# A minibinder against a Bacillota DUF3368 protein

The surface we are covering is a compact patch of helices and a connecting loop on a DUF3368 domain-containing protein from a Bacillota bacterium. It offers both hydrophobic side chains and backbone groups for hydrogen bonding. Every structure and binding outcome here is computed, not measured.

The target: MTDRLANHYFDADILLNFFRIHQEKIIIGLINNRFITEQVYKEFLSLCKYRMGAEVGNRLTFLVEDGRYKLVNKNNFSISEYLYYQSLLDPQIGRKAIGKGEASIITMVKFRKGIIVSSNFADVADYAQQLGLAHIGTIDILKMAFQKGLITSEQALRIHSMMIKIGAKLPPLIL

Our starting three-helix binder: MSEKERRLVRLLKRFVEAYGGDADEPEGFQRFQEFLDRNGFDLKQLTDAEASRVARAFLRDERR

This is the structural model for those sequences.
Amino acid sequence: MTDRLANHYFDADILLNFFRIHQEKIIIGLINNRFITEQVYKEFLSLCKYRMGAEVGNRLTFLVEDGRYKLVNKNNFSISEYLYYQSLLDPQIGRKAIGKGEASIITMVKFRKGIIVSSNFADVADYAQQLGLAHIGTIDILKMAFQKGLITSEQALRIHSMMIKIGAKLPPLIL
Amino acid sequence: MSEKERRLVRLLKRFVEAYGGDADEPEGFQRFQEFLDRNGFDLKQLTDAEASRVARAFLRDERR
């Protein structure tokens, strides 16, 4: 269960899961301190443009401009944050490179505290485990929404099924 | 990573090693870049002594 007052840093994949089926309001209802890095924001808009049309991206842009998501620009980094971010993009031999979005989120949570919100946790799991970083995914958000009474069990299962139908790779939802 | 970025990373690593906590100041990366640009430092041939001088000058500028 997540602390709704903690800083939450969203990856593009989890935002797509909710936005593509018009369920982004669930995130607003559960989590108060919502952050998106510019790297994730650019990735999300690019994915929307090429895969699902501008309308999905426009909805996130509206929420960002309305202050519902706080945008973190790379220029807002400390020197330490910039160095760490760059080290993740150019990792040592044998370690899988991660994308700019993932690197930016890990950097923010490592230095500023908070929770990683990502649906494809496998790509960041090694870093999160080694650094002791808190993380939640799509399933966790659906469970929390059900537990808080924002959605019924039937709605949670339907939402989960819709996400899978449009291509999300999710574990089973067990309420 | 570009050669320019690689040199910047090396300079910033020296700064962190020497001044630790000052490297954690919010938005310090942007201010360091602006400091470098404002003062015209050429990173291509930066010796260890020159790098230390740049780091000290940046901190002096930050503390004003």

Binder helix 1 lies against the target's Ile79, Tyr82, Leu83 and Gln86, while the following loop and the start of helix 2 meet Asn75 through Ser80. Residues numbered up to 64 here are the binder's, and higher ones the target's. Each variant is built on the current lead, the best design so far, and compared with it.

## 1. V9T/D24N

V9T/D24N is a poorer predicted binder than the start. In helix 1, Thr9 keeps valine's contact with the target's Leu83 but loses Gln86, while Asn24 preserves aspartate's hydrogen bond to Ser80. Reduced hydrophobic contact or the missing charge could be responsible.

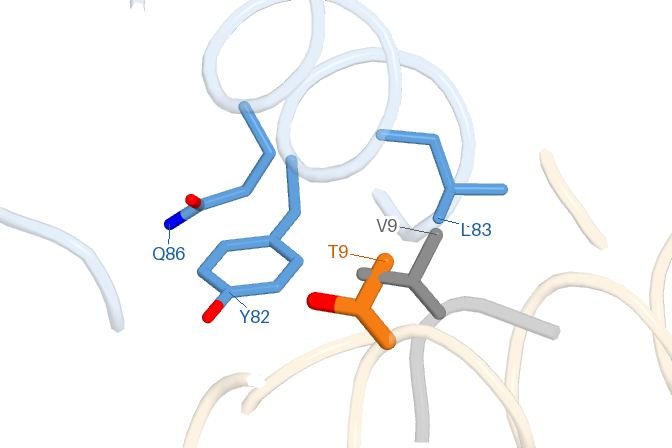
V9T near Tyr82, Leu83 and Gln86, with the old side chain gray, the new one orange and target residues blue. In every panel, a dashed line is a polar contact in that particular model; the discussion ignores those that don't recur across predictions.

## 2. D24Y/E27F/F32S/F58Y

D24Y/E27F/F32S/F58Y is computed to be strongly unfavorable, with no reliable binding pose. In the lead, Asp24 hydrogen-bonds to Ser80, loop residue Glu27 touches Asn76, and Ile79 meets Phe32 of helix 2 and grazes Phe58 of helix 3. Making both phenylalanines more polar may spoil that hydrophobic seat.

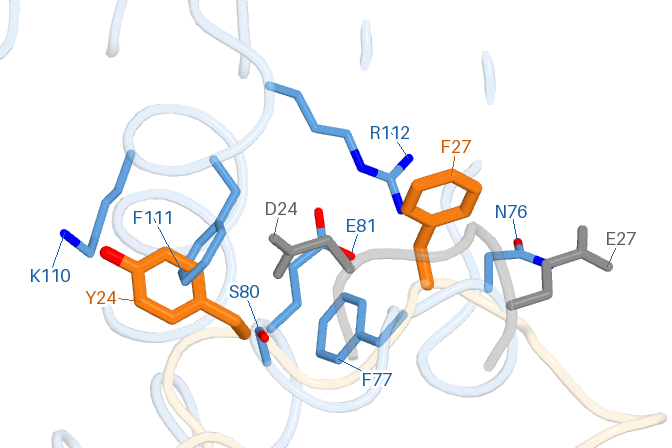
E27F and D24Y laid onto the earlier pose, near Asn76, Phe77 and Ser80.

## 3. E27K/Q30D

With E27K/Q30D, predicted binding is sharply reduced. Glu27 and helix 2's Gln30 had rested against the target's Asn76 and Asn75. Altering charge beside both asparagines may disturb this edge, but the model cannot place the variant dependably.

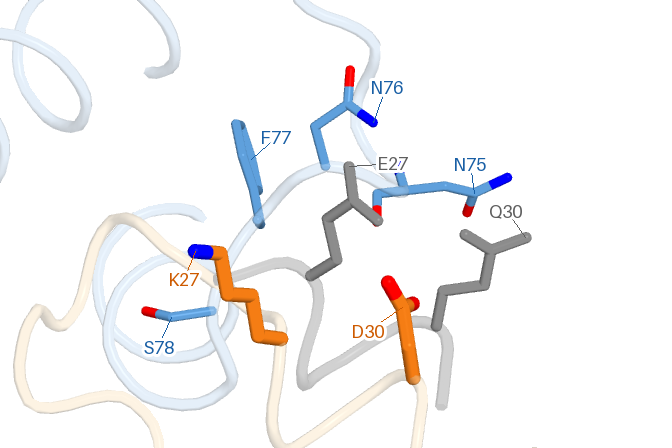
E27K and Q30D laid onto the earlier pose, near Asn75 and Asn76.

## 4. V16F/Q30N

The calculation disfavors V16F/Q30N. Asn30 stays against the target's Asn75 and adds a backbone hydrogen bond. In helix 1, however, Phe16 meets Ile79 instead of valine's partner Leu83, and Leu12 loses Ile79. The larger ring seems to crowd its neighbor away.

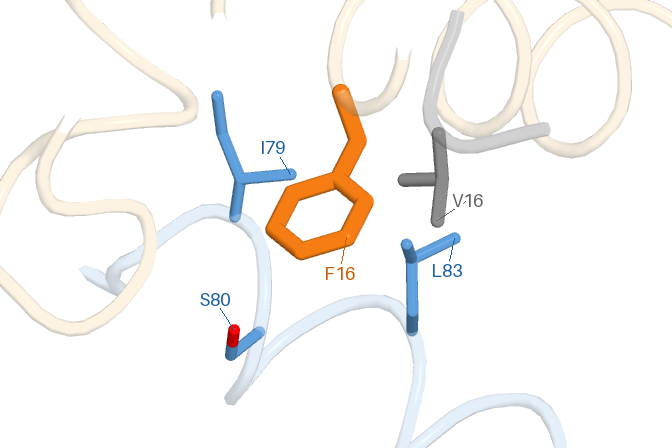
V16F near Ile79 and Leu83, with the old binder laid onto the new pose.

## 5. K13S/G28A

K13S/G28A is predicted to be very damaging, and its placement is uncertain. Lys13 in helix 1 had lain against Leu83, which short serine may not reach. Gly28, opening helix 2, had bonded to the backbone of Phe77, where even a methyl group might intrude.

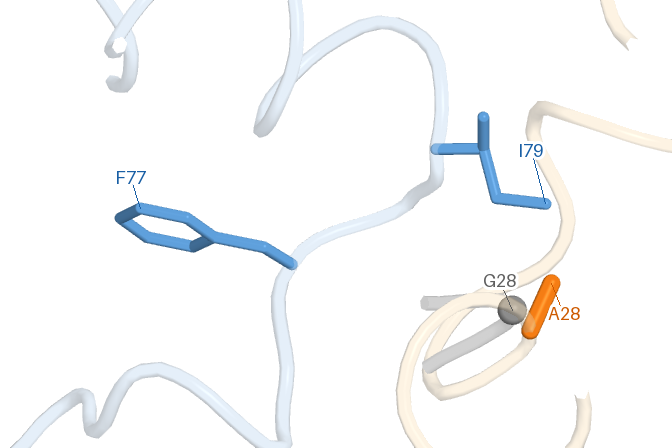
G28A near the target's Phe77 and Ile79.

## 6. V9R/K13L/E27Q/F32Y

V9R/K13L/E27Q/F32Y is a far poorer predicted binder, without a convincing docked structure. The original residues touched Leu83 and Gln86 (Val9), Leu83 (Lys13), Asn76 (Glu27) and Ile79 (Phe32). Arginine's charge and tyrosine's hydroxyl may suit the hydrophobic partners badly.

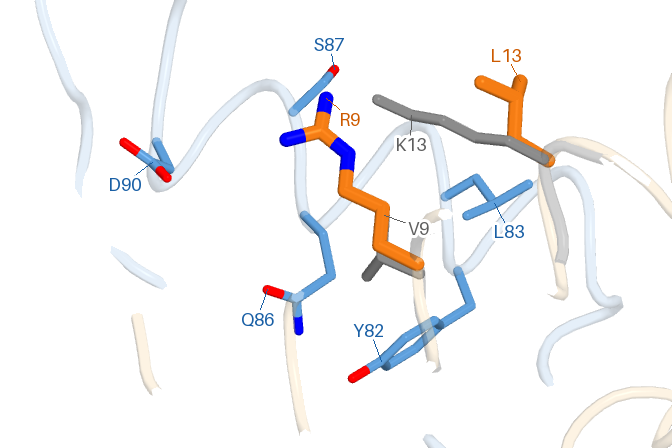
V9R and K13L near Tyr82, Leu83 and Gln86.

## 7. L12E/E25R/F29V/Q30N

Predicted binding falls steeply with L12E/E25R/F29V/Q30N, and no trustworthy pose emerges. Leu12 had nestled among Ile79, Tyr82 and Leu83, a probably costly place for a carboxylate. Valine also shrinks helix 2's Phe29, which leaned on Tyr82. Loop residue Glu25 had only brushed Ser78, and Gln30 had met Asn75.

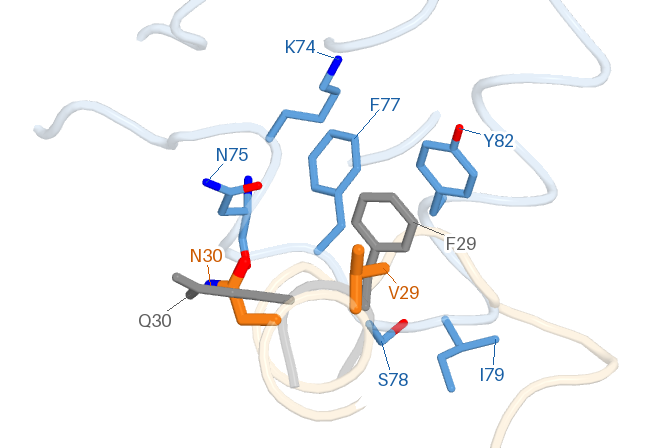
F29V and Q30N laid onto the earlier pose, near Asn75, Phe77 and Tyr82.

## 8. D24Y/Q33R

D24Y/Q33R is strongly disfavored by the calculation, which finds no dependable arrangement. Gln33 in helix 2 scarcely reached Asn75, whereas Asp24 hydrogen-bonded to Ser80. Asparagine kept that bond earlier, so tyrosine's bulk is a plausible culprit, though it is never tested alone.

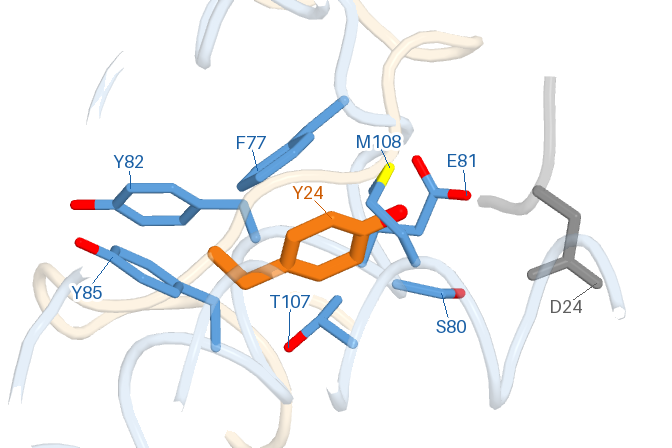
D24Y laid onto the earlier pose, near Ser80, Glu81 and Tyr82.

## 9. A23G/E25N/E27Q/F29M

A23G/E25N/E27Q/F29M is computed to be highly unfavorable, leaving the binding mode unresolved. Ala23, ending helix 1, had touched Ile79 and bonded through its backbone to Ile79 and Ser80. Flexible glycine may loosen this anchor, while the other substitutions alter residues beside Ser78, Asn76 and Tyr82.

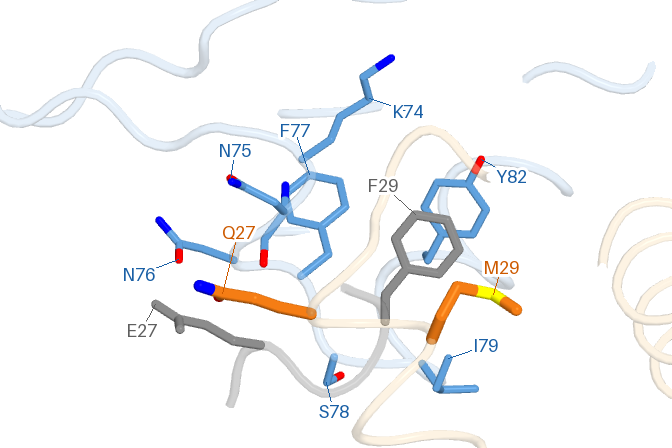
F29M and E27Q near Asn76, Phe77 and Tyr82.

## 10. V9L/F15Y/E27G/F29L

With V9L/F15Y/E27G/F29L, predicted binding is improved, and this becomes the current lead. Where Glu27 merely touched Asn76, Gly27 forms backbone hydrogen bonds with Asn76 and Phe77, perhaps because glycine lets the loop bend closer. Leu9 trades Leu83 for Tyr82 and retains Gln86.

Tyr15 in helix 1 keeps phenylalanine's contact with Ile79, and Leu29 keeps both Tyr82 and the backbone bond to Phe77. The new hydrogen bonds are an appealing explanation, but we cannot credit any single substitution.

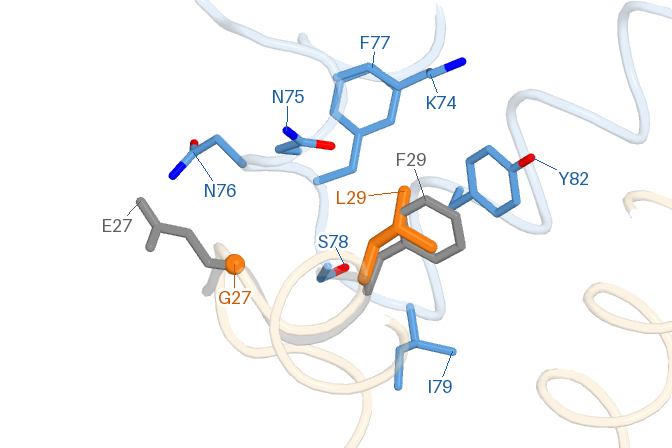
F29L and E27G near Asn76, Phe77 and Tyr82.

## 11. L9F/L12Y/G28Y/Q30F

L9F/L12Y/G28Y/Q30F is predicted to be severely damaging, with no credible pose. Rings replace the leucines against Tyr82, the glycine bonded to Phe77 and the glutamine beside Asn75. Together they probably overfill a close-fitting interface.

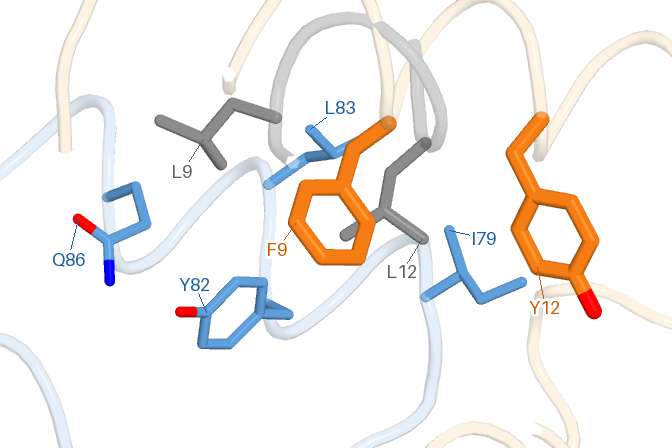
L9F and L12Y near Ile79, Tyr82, Leu83 and Gln86.

## 12. Y15H/Q30R

Y15H/Q30R is a much poorer predicted binder, and its position is unclear. Histidine offers the target's Ile79 a smaller, more polar ring than Tyr15 did, while arginine brings length and charge to Gln30's place beside Asn75. Either could matter.

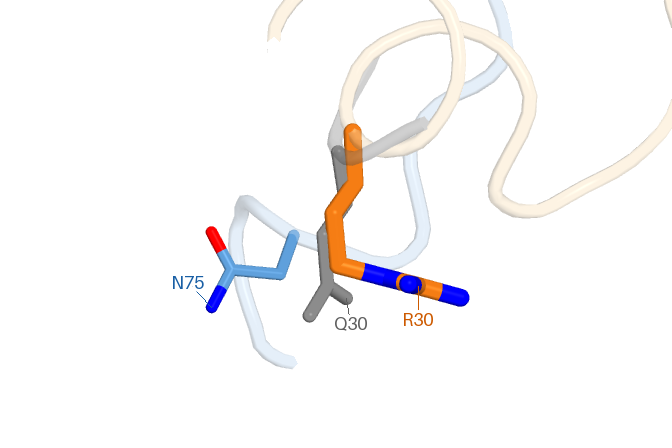
Q30R near the target's Asn75.

## 13. R7D/A18L

The calculation favors R7D/A18L, which takes over as the current lead. Both positions lie in helix 1, and neither touches the target steadily before or after. The contacts do not explain the gain; an effect on the binder's own fold or charge is possible.

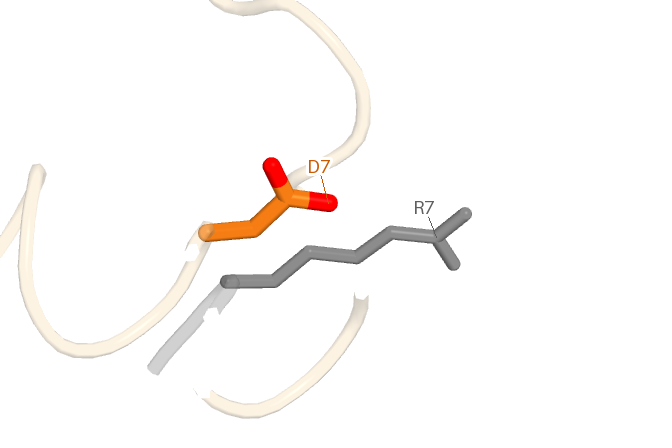
R7D, with no target residue close enough to be drawn.

## 14. A23I/E25W

Predicted binding is greatly reduced by A23I/E25W, and the docking becomes unreliable. Branched isoleucine may obstruct the close backbone approach that Ala23 made to Ile79 and Ser80. Tryptophan adds further bulk where Glu25 just skimmed Ser78.

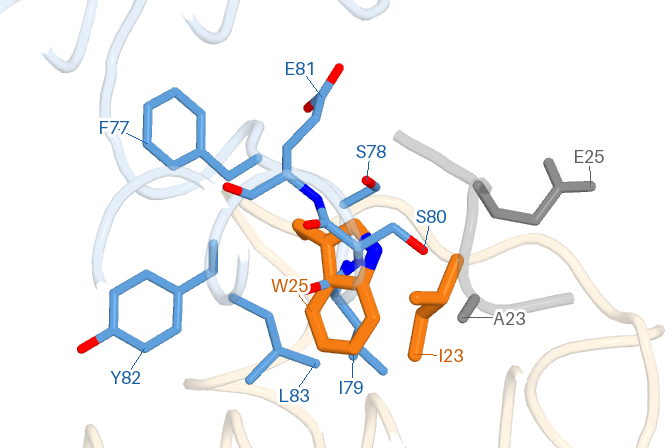
A23I and E25W laid onto the earlier pose, near Ser78, Ile79 and Ser80.

## 15. L29I/T47S

L29I/T47S is predicted to be advantageous and becomes the current lead. Ile29 keeps leucine's Tyr82 contact and backbone bond to Phe77, and now also nestles against Asn75 and Phe77. Elsewhere, Leu9 gains Leu83. Position 47, in a loop, has no lasting target contact either way, so isoleucine's shape is the likelier cause.

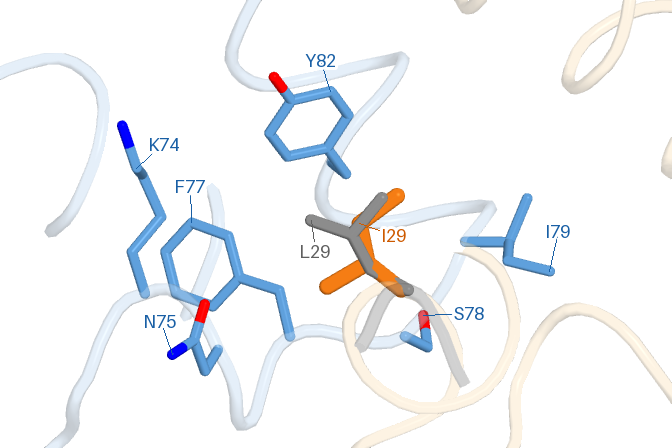
L29I near Asn75, Phe77 and Tyr82.

## 16. E25W/F58L

E25W/F58L is computed to be very unfavorable, yielding no settled pose. Phe58 rests against Ile79 in the current lead, and leucine may fall short. Tryptophan again replaces Glu25 near Ser78, making it suspect, though the two effects cannot be separated.

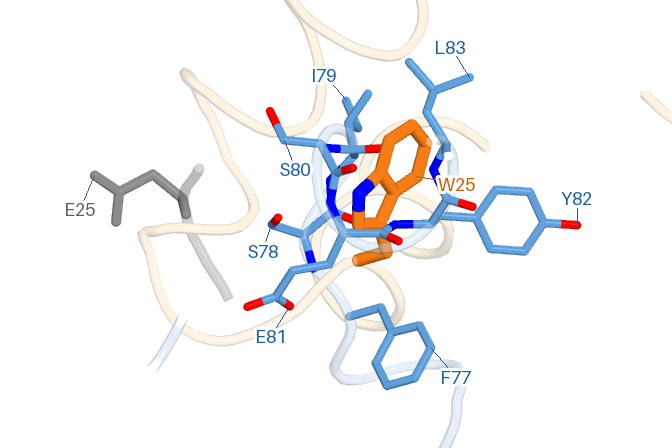
E25W laid onto the earlier pose, near Ser78, Ile79 and Ser80.

## 17. G21D/I29L

G21D/I29L is disfavored by the calculation. Returning to leucine gives up the added contacts with Asn75 and Phe77, and Leu9 loses Leu83 again. This supports isoleucine at position 29, although replacing helix 1's Gly21 could also cost something, even without steady target contact.

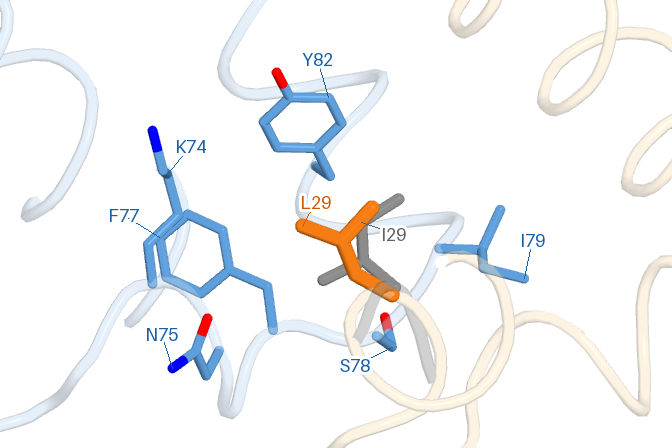
I29L near Asn75, Phe77 and Tyr82.

## 18. A51K/D61E

A51K/D61E is a far poorer predicted binder. Neither helix 3 position had a stable target contact; Glu61 still has none, but Lys51 now grazes Tyr82 and Gln86. Binder Asp48 gains a salt bridge to Lys100, and Ser52 meets Asp90 and bonds to Gln86's backbone. Yet Leu9 loses Tyr82, Leu83 and Gln86, suggesting that the new polar contacts cannot repay the displaced hydrophobic ones.

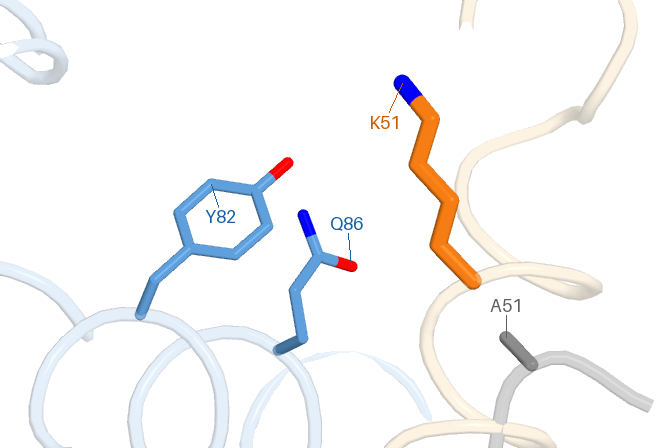
A51K near Tyr82 and Gln86, with the old binder laid onto the new pose.

## What this target wants

The best design overall is variant 15, which carries R7D/V9L/F15Y/A18L/E27G/F29I/T47S. It is a far better predicted binder than the start, with a confidently modelled interface.

Its sequence: MSEKERDLLRLLKRYVELYGGDADEPGGIQRFQEFLDRNGFDLKQLSDAEASRVARAFLRDERR

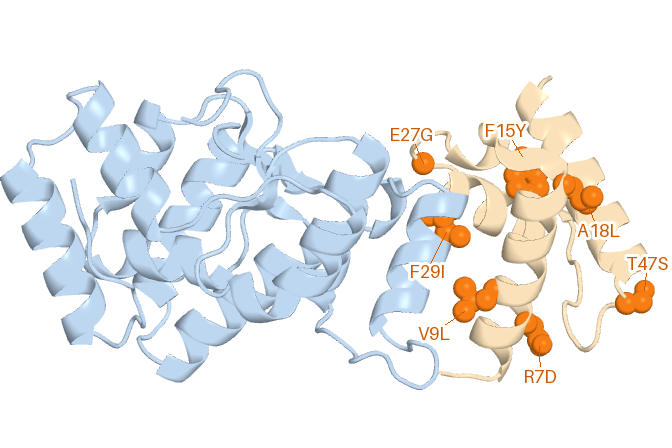
The final complex, with the target pale blue, the binder pale orange and side chains that differ from the start as orange spheres.

The predictions favor a fitted hydrophobic cover for the target's Ile79, Tyr82 and Leu83. Binder Leu9, Leu12 and Val16 supply aliphatic side chains, Lys13 lies along Leu83, and the aromatic Tyr15, Phe32 and Phe58 meet Ile79.

Along Asn75 to Ser80, they favor close backbone pairing. Small residues, Ala23, Gly27 and Gly28, appear to allow it, and branched Ile29 adds both a backbone bond and a snug fit against Asn75, Phe77 and Tyr82. Polar Asp24 bonds to Ser80, and neutral Gln30 meets Asn75.

The calculations argue against charge in the hydrophobic patch, bulk at positions 16, 23 to 25 and 28, and new polar contacts that displace Leu9. Since the substitutions always come in groups, these single-position preferences remain inferences.